User: The target is aryl-sulfate sulfotransferase from Alphaproteobacteria.

Target sequence: MAVRKRSITIAGHRTSYSIEDAFQDGLATLADKEGLSVAALIARIDAQRPPDANLSSALRLYVLQAAREGRLADHAPTGQAPTGQDPPAPNAPHPR

Starting minibinder sequence: SLEKMIKYIAKQADEYAKKRKPKEVMEEVTITMVIYFRENGFLHKVKTEKDFLKILKLIGKYSKDFKKILKGMSKKELKRNFKFFKSFQSPNQ

Co-folded model of the target and the binder:
């Protein structure tokens, strides 16, 4: 399971984070359930995260908590192809 | 001033509309509003969906692309975007 660096631009602000594909798929599922784009969900999580947690950690914890609450069970995120709008960066040394 | 913020957000909305779907443009405009209203002490002055919609209409006066997007949005979609805006005002959510 490889960590991938990802970059998005939201409201003129570039945001990057590094998470595994399974967590990205979880974010996509959760965003769809709320009627939000993935970028919008990430922006909310970023705005609400504790100051001692970096964004990548906050995203993983968000997906983990949602899974523990059963919020991923009924929504099958079975996309097999990578999304075309956020090409993953080449594998880089593990970022923080 | 509020007018300067509205004009800036409208300019950004024109740029977003070149490369984003209408839903994403609305989301990005909403985030831009949060950033600039927070910086200028206006964030908590937007209390109701009516306040929010009035501001979106003002942005539409300075961006034809955004005006089209706003006119194409359902009331349910606008309410969802207002709830998204409000979520930045509360640390509990």
């Amino acid at each position: 399971m490889a960590v991938r660096k990802r970059s998005i631009t939201i409201a003129g602000h570039r945001t990057s984070y590094s998470i595994e594909d399974a967590f990205q798929d979880g974010l996509a599922t959760l965003a769809d359930k709320e009627g939000l784009s993935v970028a919008a969900l990430i922006a909310r999580i970023d705005a609400q995260r504790p100051p001692d947690a970096n964004l990548s950690s906050a995203l993983r914890l968000y997906v983990l908590q949602a899974a523990r609450e059963g919020r991923l069970a009924d929504h099958a995120p079975t996309g097999q192809a990578p999304t075309g709008q956020d090409p993953p960066a080449p594998n880089a040394p593990h970022p923080r | 001033s509020l007018e300067k913020m509205i004009k800036y957000i409208a300019k950004q909305a024109d740029e977003y509309a070149k490369k984003r779907k209408p839903k994403e443009v609305m989301e990005e405009v909403t985030i831009t509003m949060v950033i600039y209203f927070r910086e200028n002490g206006f964030l908590h002055k937007v209390k109701t969906e009516k306040d929010f919609l009035k501001i979106l209409k003002l942005i539409g006066k300075y961006s034809k692309d955004f005006k089209k997007i706003l006119k194409g949005m359902s009331k349910k979609e606008l309410k969802r975007n207002f709830k998204f805006f409000k979520s930045f005002q509360s640390p509990n959510q």

Model: All structures and binding effects discussed here are computed predictions, not measurements.

User: The binder's E27, in helix 2, hydrogen-bonds to the backbone and side chain of target S37 and rests against target A40. Is the E27→L variant predicted to bind better than the starting design?

Model: No, it is predicted to bind more poorly, so the starting design remains the running best. No reliable bound arrangement emerges, plausibly because leucine's side chain cannot form those hydrogen bonds.

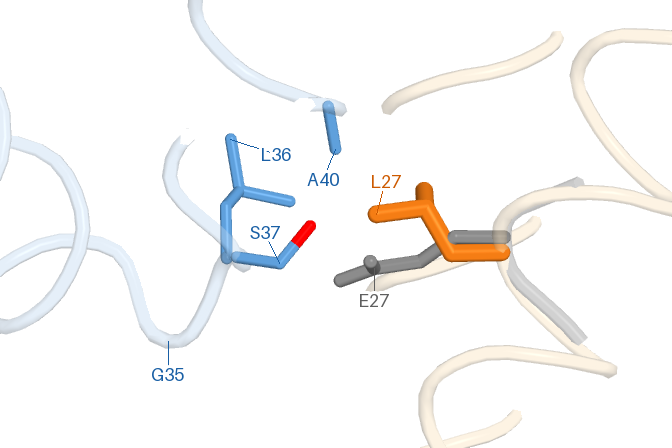
E27→L overlaid on the earlier pose, with the old side chain gray, the new one orange and target G35, L36, S37 and A40 blue. Only one of the repeated predictions is pictured each time, with dashes for its possible hydrogen bonds; the text follows the consensus of the predictions, so the two can differ.

User: The binder's R80, in helix 5, lies against target G35. Could R80→Y give a tighter hold?

Model: No, the predicted hold is looser. The binder's placement becomes uncertain; a rigid ring may fit this target loop less well than flexible arginine.

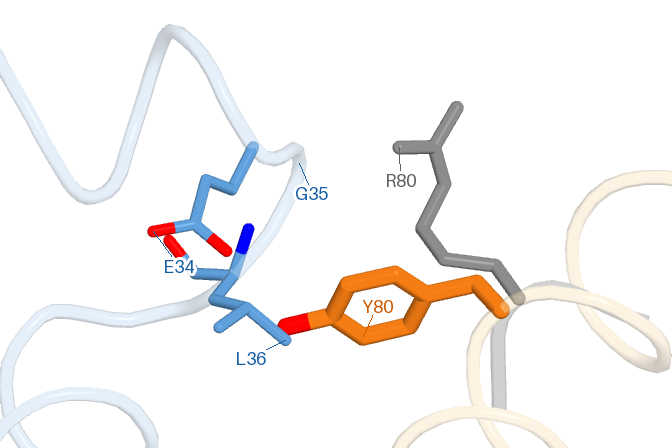
R80→Y overlaid on the earlier pose, beside target E34, G35 and L36.

User: What affinity change is expected from E27→Y, at the binder position that bonds to target S37?

Model: A decrease is expected, with no dependable pose. Tyrosine can hydrogen-bond, but its bulky ring probably cannot put the hydroxyl where glutamate's carboxylate sits.

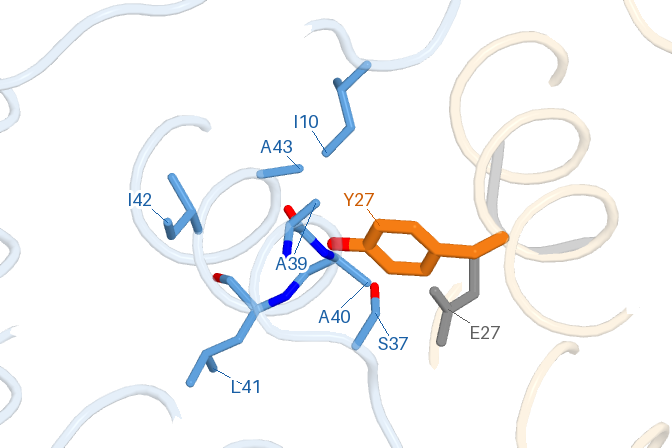
E27→Y overlaid on the earlier pose, near target I10, S37 and A40.

User: Does combining R80→Y with Q93→W make a better binder? R80 contacts target G35, while the binder's terminal Q93 only grazes target Q48.

Model: No, the prediction is a poorer binder. Its contacts are unresolved. R80→Y is already unfavorable alone, and tryptophan does not rescue it.

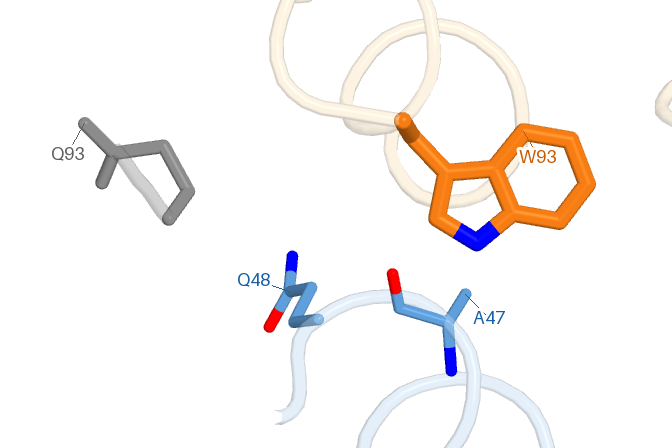
Q93→W overlaid on the earlier pose, beside target A47 and Q48.

User: The binder's F84, in helix 5, nestles against target L36, A40 and R44. Could F84→M tighten the hold?

Model: No, the modelled hold loosens, and no clear binding mode appears. Methionine is hydrophobic too, so this patch may prefer the broad, rigid face of a ring.

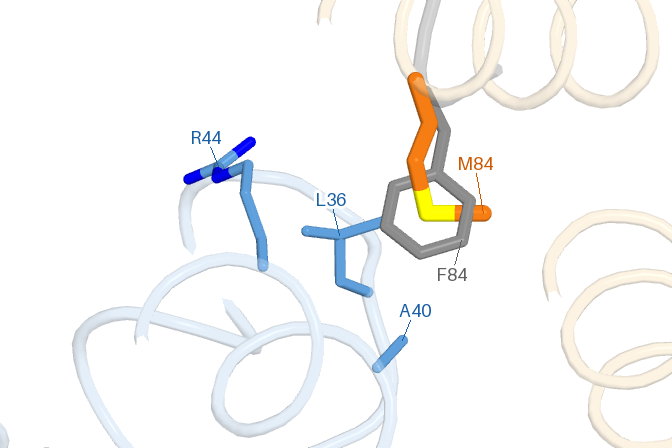
F84→M overlaid on the earlier pose, with target L36, A40 and R44.

User: The binder's E24, in helix 2, just brushes target S37. What is the expected affinity change for E24→T?

Model: A predicted decrease, with the docking left uncertain. So faint a contact hardly explains it, though threonine's branched side chain may destabilize the helix.

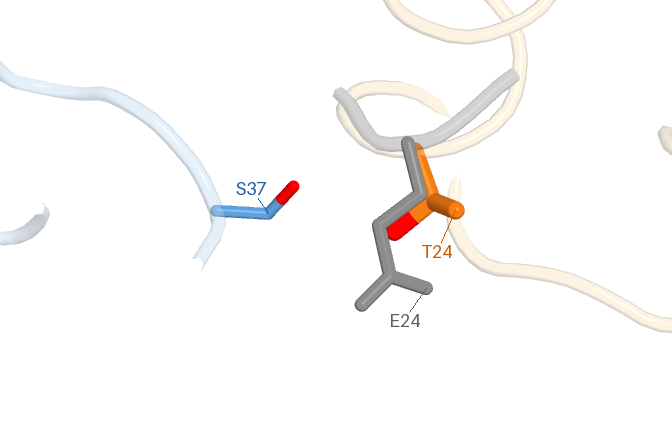
E24→T overlaid on the earlier pose, next to target S37.

User: In binder helix 2, E28 hydrogen-bonds to the backbone of target A11, and T32 lightly touches that alanine. Is the variant with E28→Y and T32→L a better binder?

Model: No, it is computed to be poorer. It has no trustworthy pose. Losing the backbone bond could be responsible, but the two replacements cannot be judged separately.

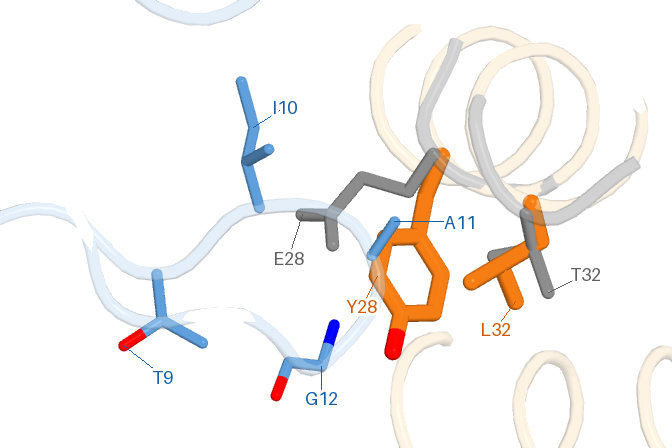
E28→Y and T32→L overlaid on the earlier pose, with target T9, I10, A11 and G12.

User: The binder's I35, also in helix 2, scarcely reaches target A11. Could I35→Q strengthen the hold?

Model: Yes, the predicted hold is far tighter, and this variant becomes the running best. Q35 hydrogen-bonds to target H13. An amide probably suits this interface edge better than a hydrophobic side chain with little to cover.

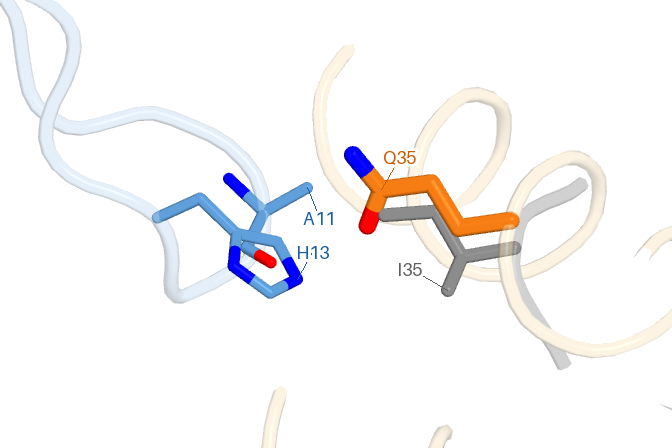
I35→Q with target A11 and H13.

User: With Q35 in place, the binder's E28 leans on target I10. How is affinity expected to change with E28→Q?

Model: An increase is expected, so Q28 joins Q35 in the running best. Q28 hydrogen-bonds to the backbone of target A11, and binder I31 regains a contact with target A43. Glutamine keeps glutamate's reach, can donate hydrogen bonds and may be easier to bury without the charge.

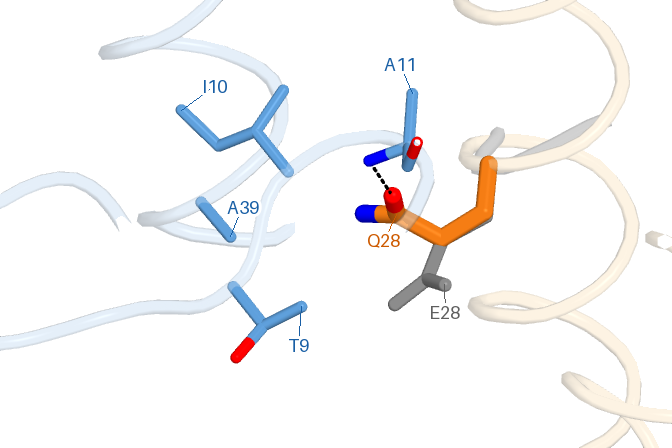
E28→Q with target T9, I10, A11 and A39.

User: In this running best, Q35 only skims target A11. Does Q35→Y make a better binder?

Model: No, a poorer one is predicted. Y35 lies against target I10, A11 and A47 and hydrogen-bonds to target D46, while binder Y16 and Q28 gain bonds to the backbones of target G12 and T9, respectively. However, binder Y16 loses its packing against target A11, binder R20 its bond to target T9, and binder I31 its contact with target I10. The ring seems to disrupt more useful interactions than it adds.

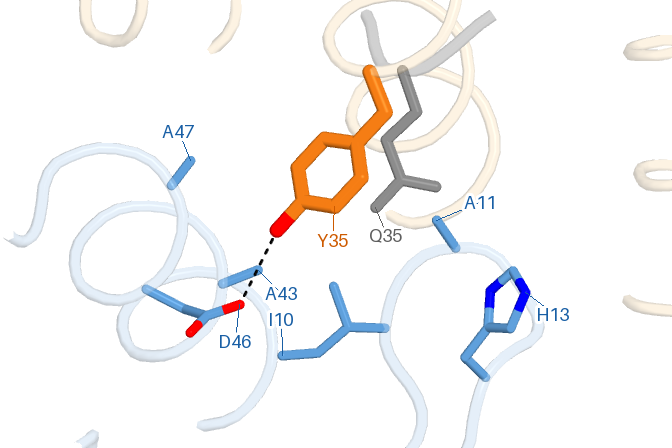
Q35→Y with target I10, A11, D46 and A47.

User: The binder's E27 still bonds to target S37 and sits against target S37 and A40. Could E27→L give this running best a tighter hold?

Model: No, the computed hold is far looser. The binder cannot be placed reliably, again suggesting that a hydrocarbon cannot stand in for the bonds to target S37.

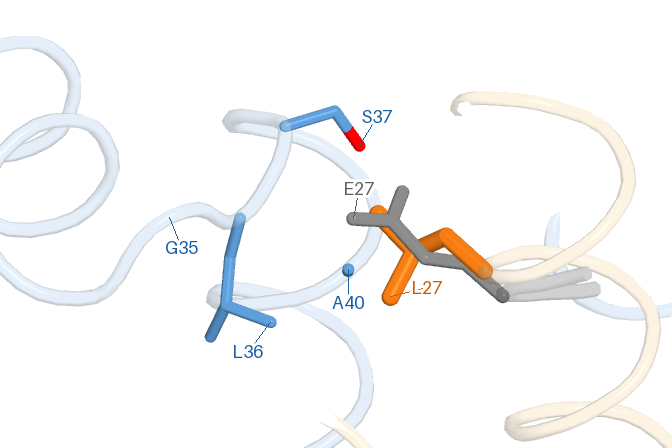
E27→L with target G35, L36, S37 and A40.

User: The binder's loop residue R20 bonds to the backbone of target T9, and its Q28 to that of target A11. What is expected of affinity with R20→L and Q28→E?

Model: It is expected to fall. L20 makes no lasting target contact, while E28 keeps the bond to target A11. Both the lost arginine bond and the restored charge at position 28 may contribute.

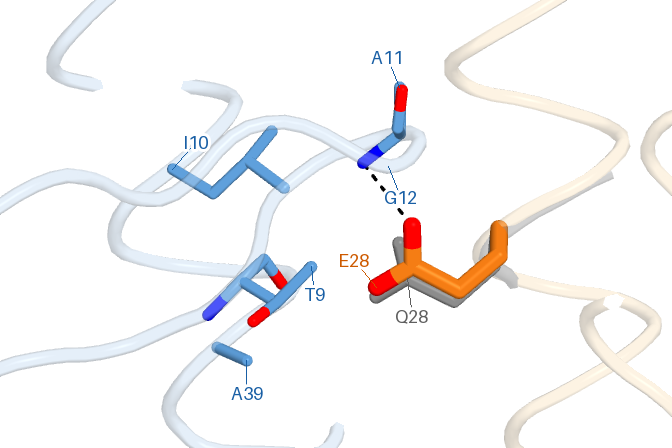
Q28→E with target T9, I10, A11 and G12.

User: Is a variant with E27→K and I31→V a better binder? E27 bonds to target S37, and I31, a helical turn along, contacts target I10 and A43.

Model: No, it is predicted to be far poorer, with no convincing bound structure. Lysine's side chain cannot accept hydrogen bonds and valine has less reach than isoleucine, so either could be costly.

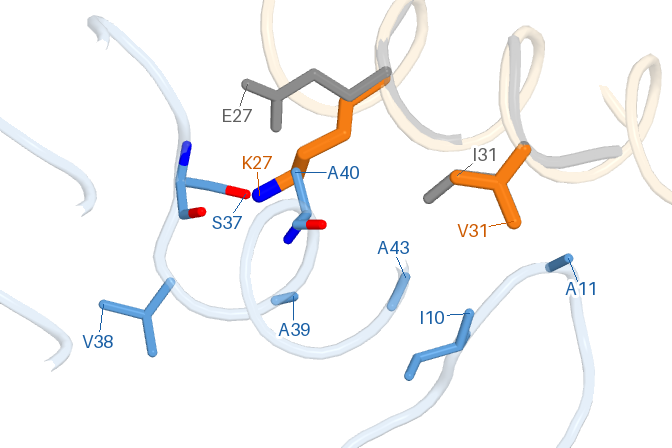
E27→K and I31→V overlaid on the earlier pose, with target I10, S37, A40 and A43.

User: F42 and K45 sit in a binder loop, neither in consistent contact with the target. Could F42→Y with K45→L tighten the hold?

Model: Yes, the modelled hold is tighter, and both enter the running best. Neither new residue steadily touches the target, although binder R80 gains a hydrogen bond to the backbone of target G35. An indirect effect on the binder's fold is possible, but local contacts do not explain the gain, and neither replacement can be credited alone.

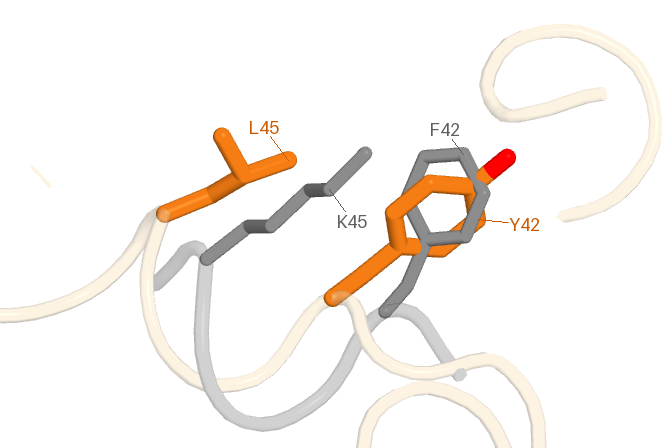
F42→Y and K45→L, with no target residue near enough to draw.

User: What affinity change is expected for E27→Y with Q28→A? The old side chains hydrogen-bond to target S37 and A11, respectively.

Model: A large decrease is predicted. Where the binder sits is unclear, probably because the pair removes polar attachments to both target loops at once.

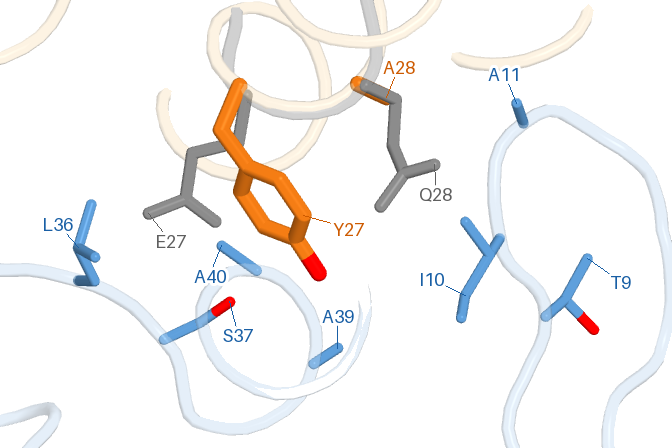
E27→Y and Q28→A overlaid on the earlier pose, with target A11, S37 and A40.

User: The binder's F84 now rests on target L36 and A40. Does the F84→Y variant bind better than the running best?

Model: No, they are predicted to be on par, and F84 stays. Y84 keeps both contacts and adds a hydrogen bond to the backbone of target A40. The ring probably does the work, with the new bond merely repaying the cost of taking the hydroxyl out of water.

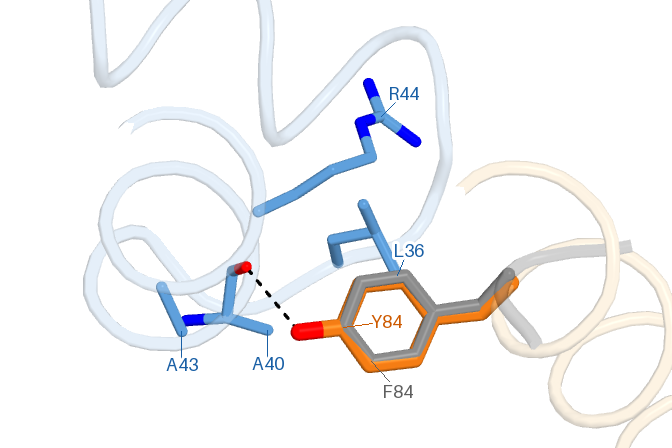
F84→Y with target L36, A40, A43 and R44.

User: Could E27→Y alone tighten the running best's hold? E27 retains its bonds to target S37 and its contact with target A40.

Model: No, a far looser hold is predicted, without a credible pose. Binder Q28 is unchanged here, so replacing E27 is enough for a large loss, likely through the missing bonds to target S37.

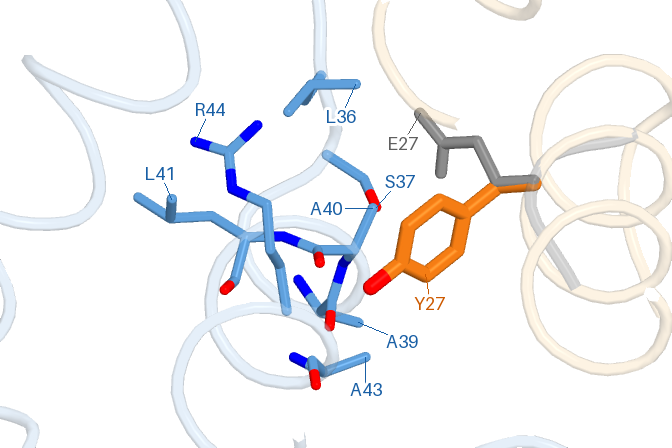
E27→Y overlaid on the earlier pose, near target L36, S37 and A40.

User: Which design is best overall?

Model: The one carrying E28→Q, I35→Q, F42→Y and K45→L, which is predicted to bind far better than the start and has a confidently modelled interface.

Final sequence: SLEKMIKYIAKQADEYAKKRKPKEVMEQVTITMVQYFRENGYLHLVKTEKDFLKILKLIGKYSKDFKKILKGMSKKELKRNFKFFKSFQSPNQ

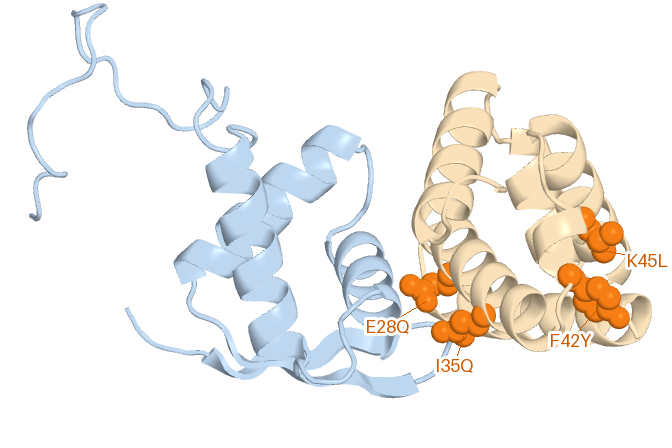
The final complex, with the target pale blue, the binder pale orange and side chains that differ from the start as orange spheres.

User: What does this target want from a binder?

Model: The predictions favor hydrogen bonds to the target's loops, alongside hydrophobic packing on its helix. The clearest preference is glutamate at binder position 27, bonding to target S37. Glutamine is favored at 28, facing the backbone of target A11, and at 35, although its bond to target H13 does not persist in the final model. Binder R20 reaches the backbone of target T9, and binder K23 and R80 that of target G35.

For packing, the predictions favor phenylalanine or tyrosine at binder position 84, over target L36 and A40. Binder Y16 covers target A11, while binder I31, S87 and F88 meet the target helix from A43 to Q48, though none of these four is varied alone. Away from the interface, binder Y42 and L45 are favored as a pair.

The predictions argue against leucine or tyrosine at binder position 27, threonine at 24, methionine at 84, and tyrosine at 35 or 80. Added contacts need not improve predicted binding, especially when they displace existing ones.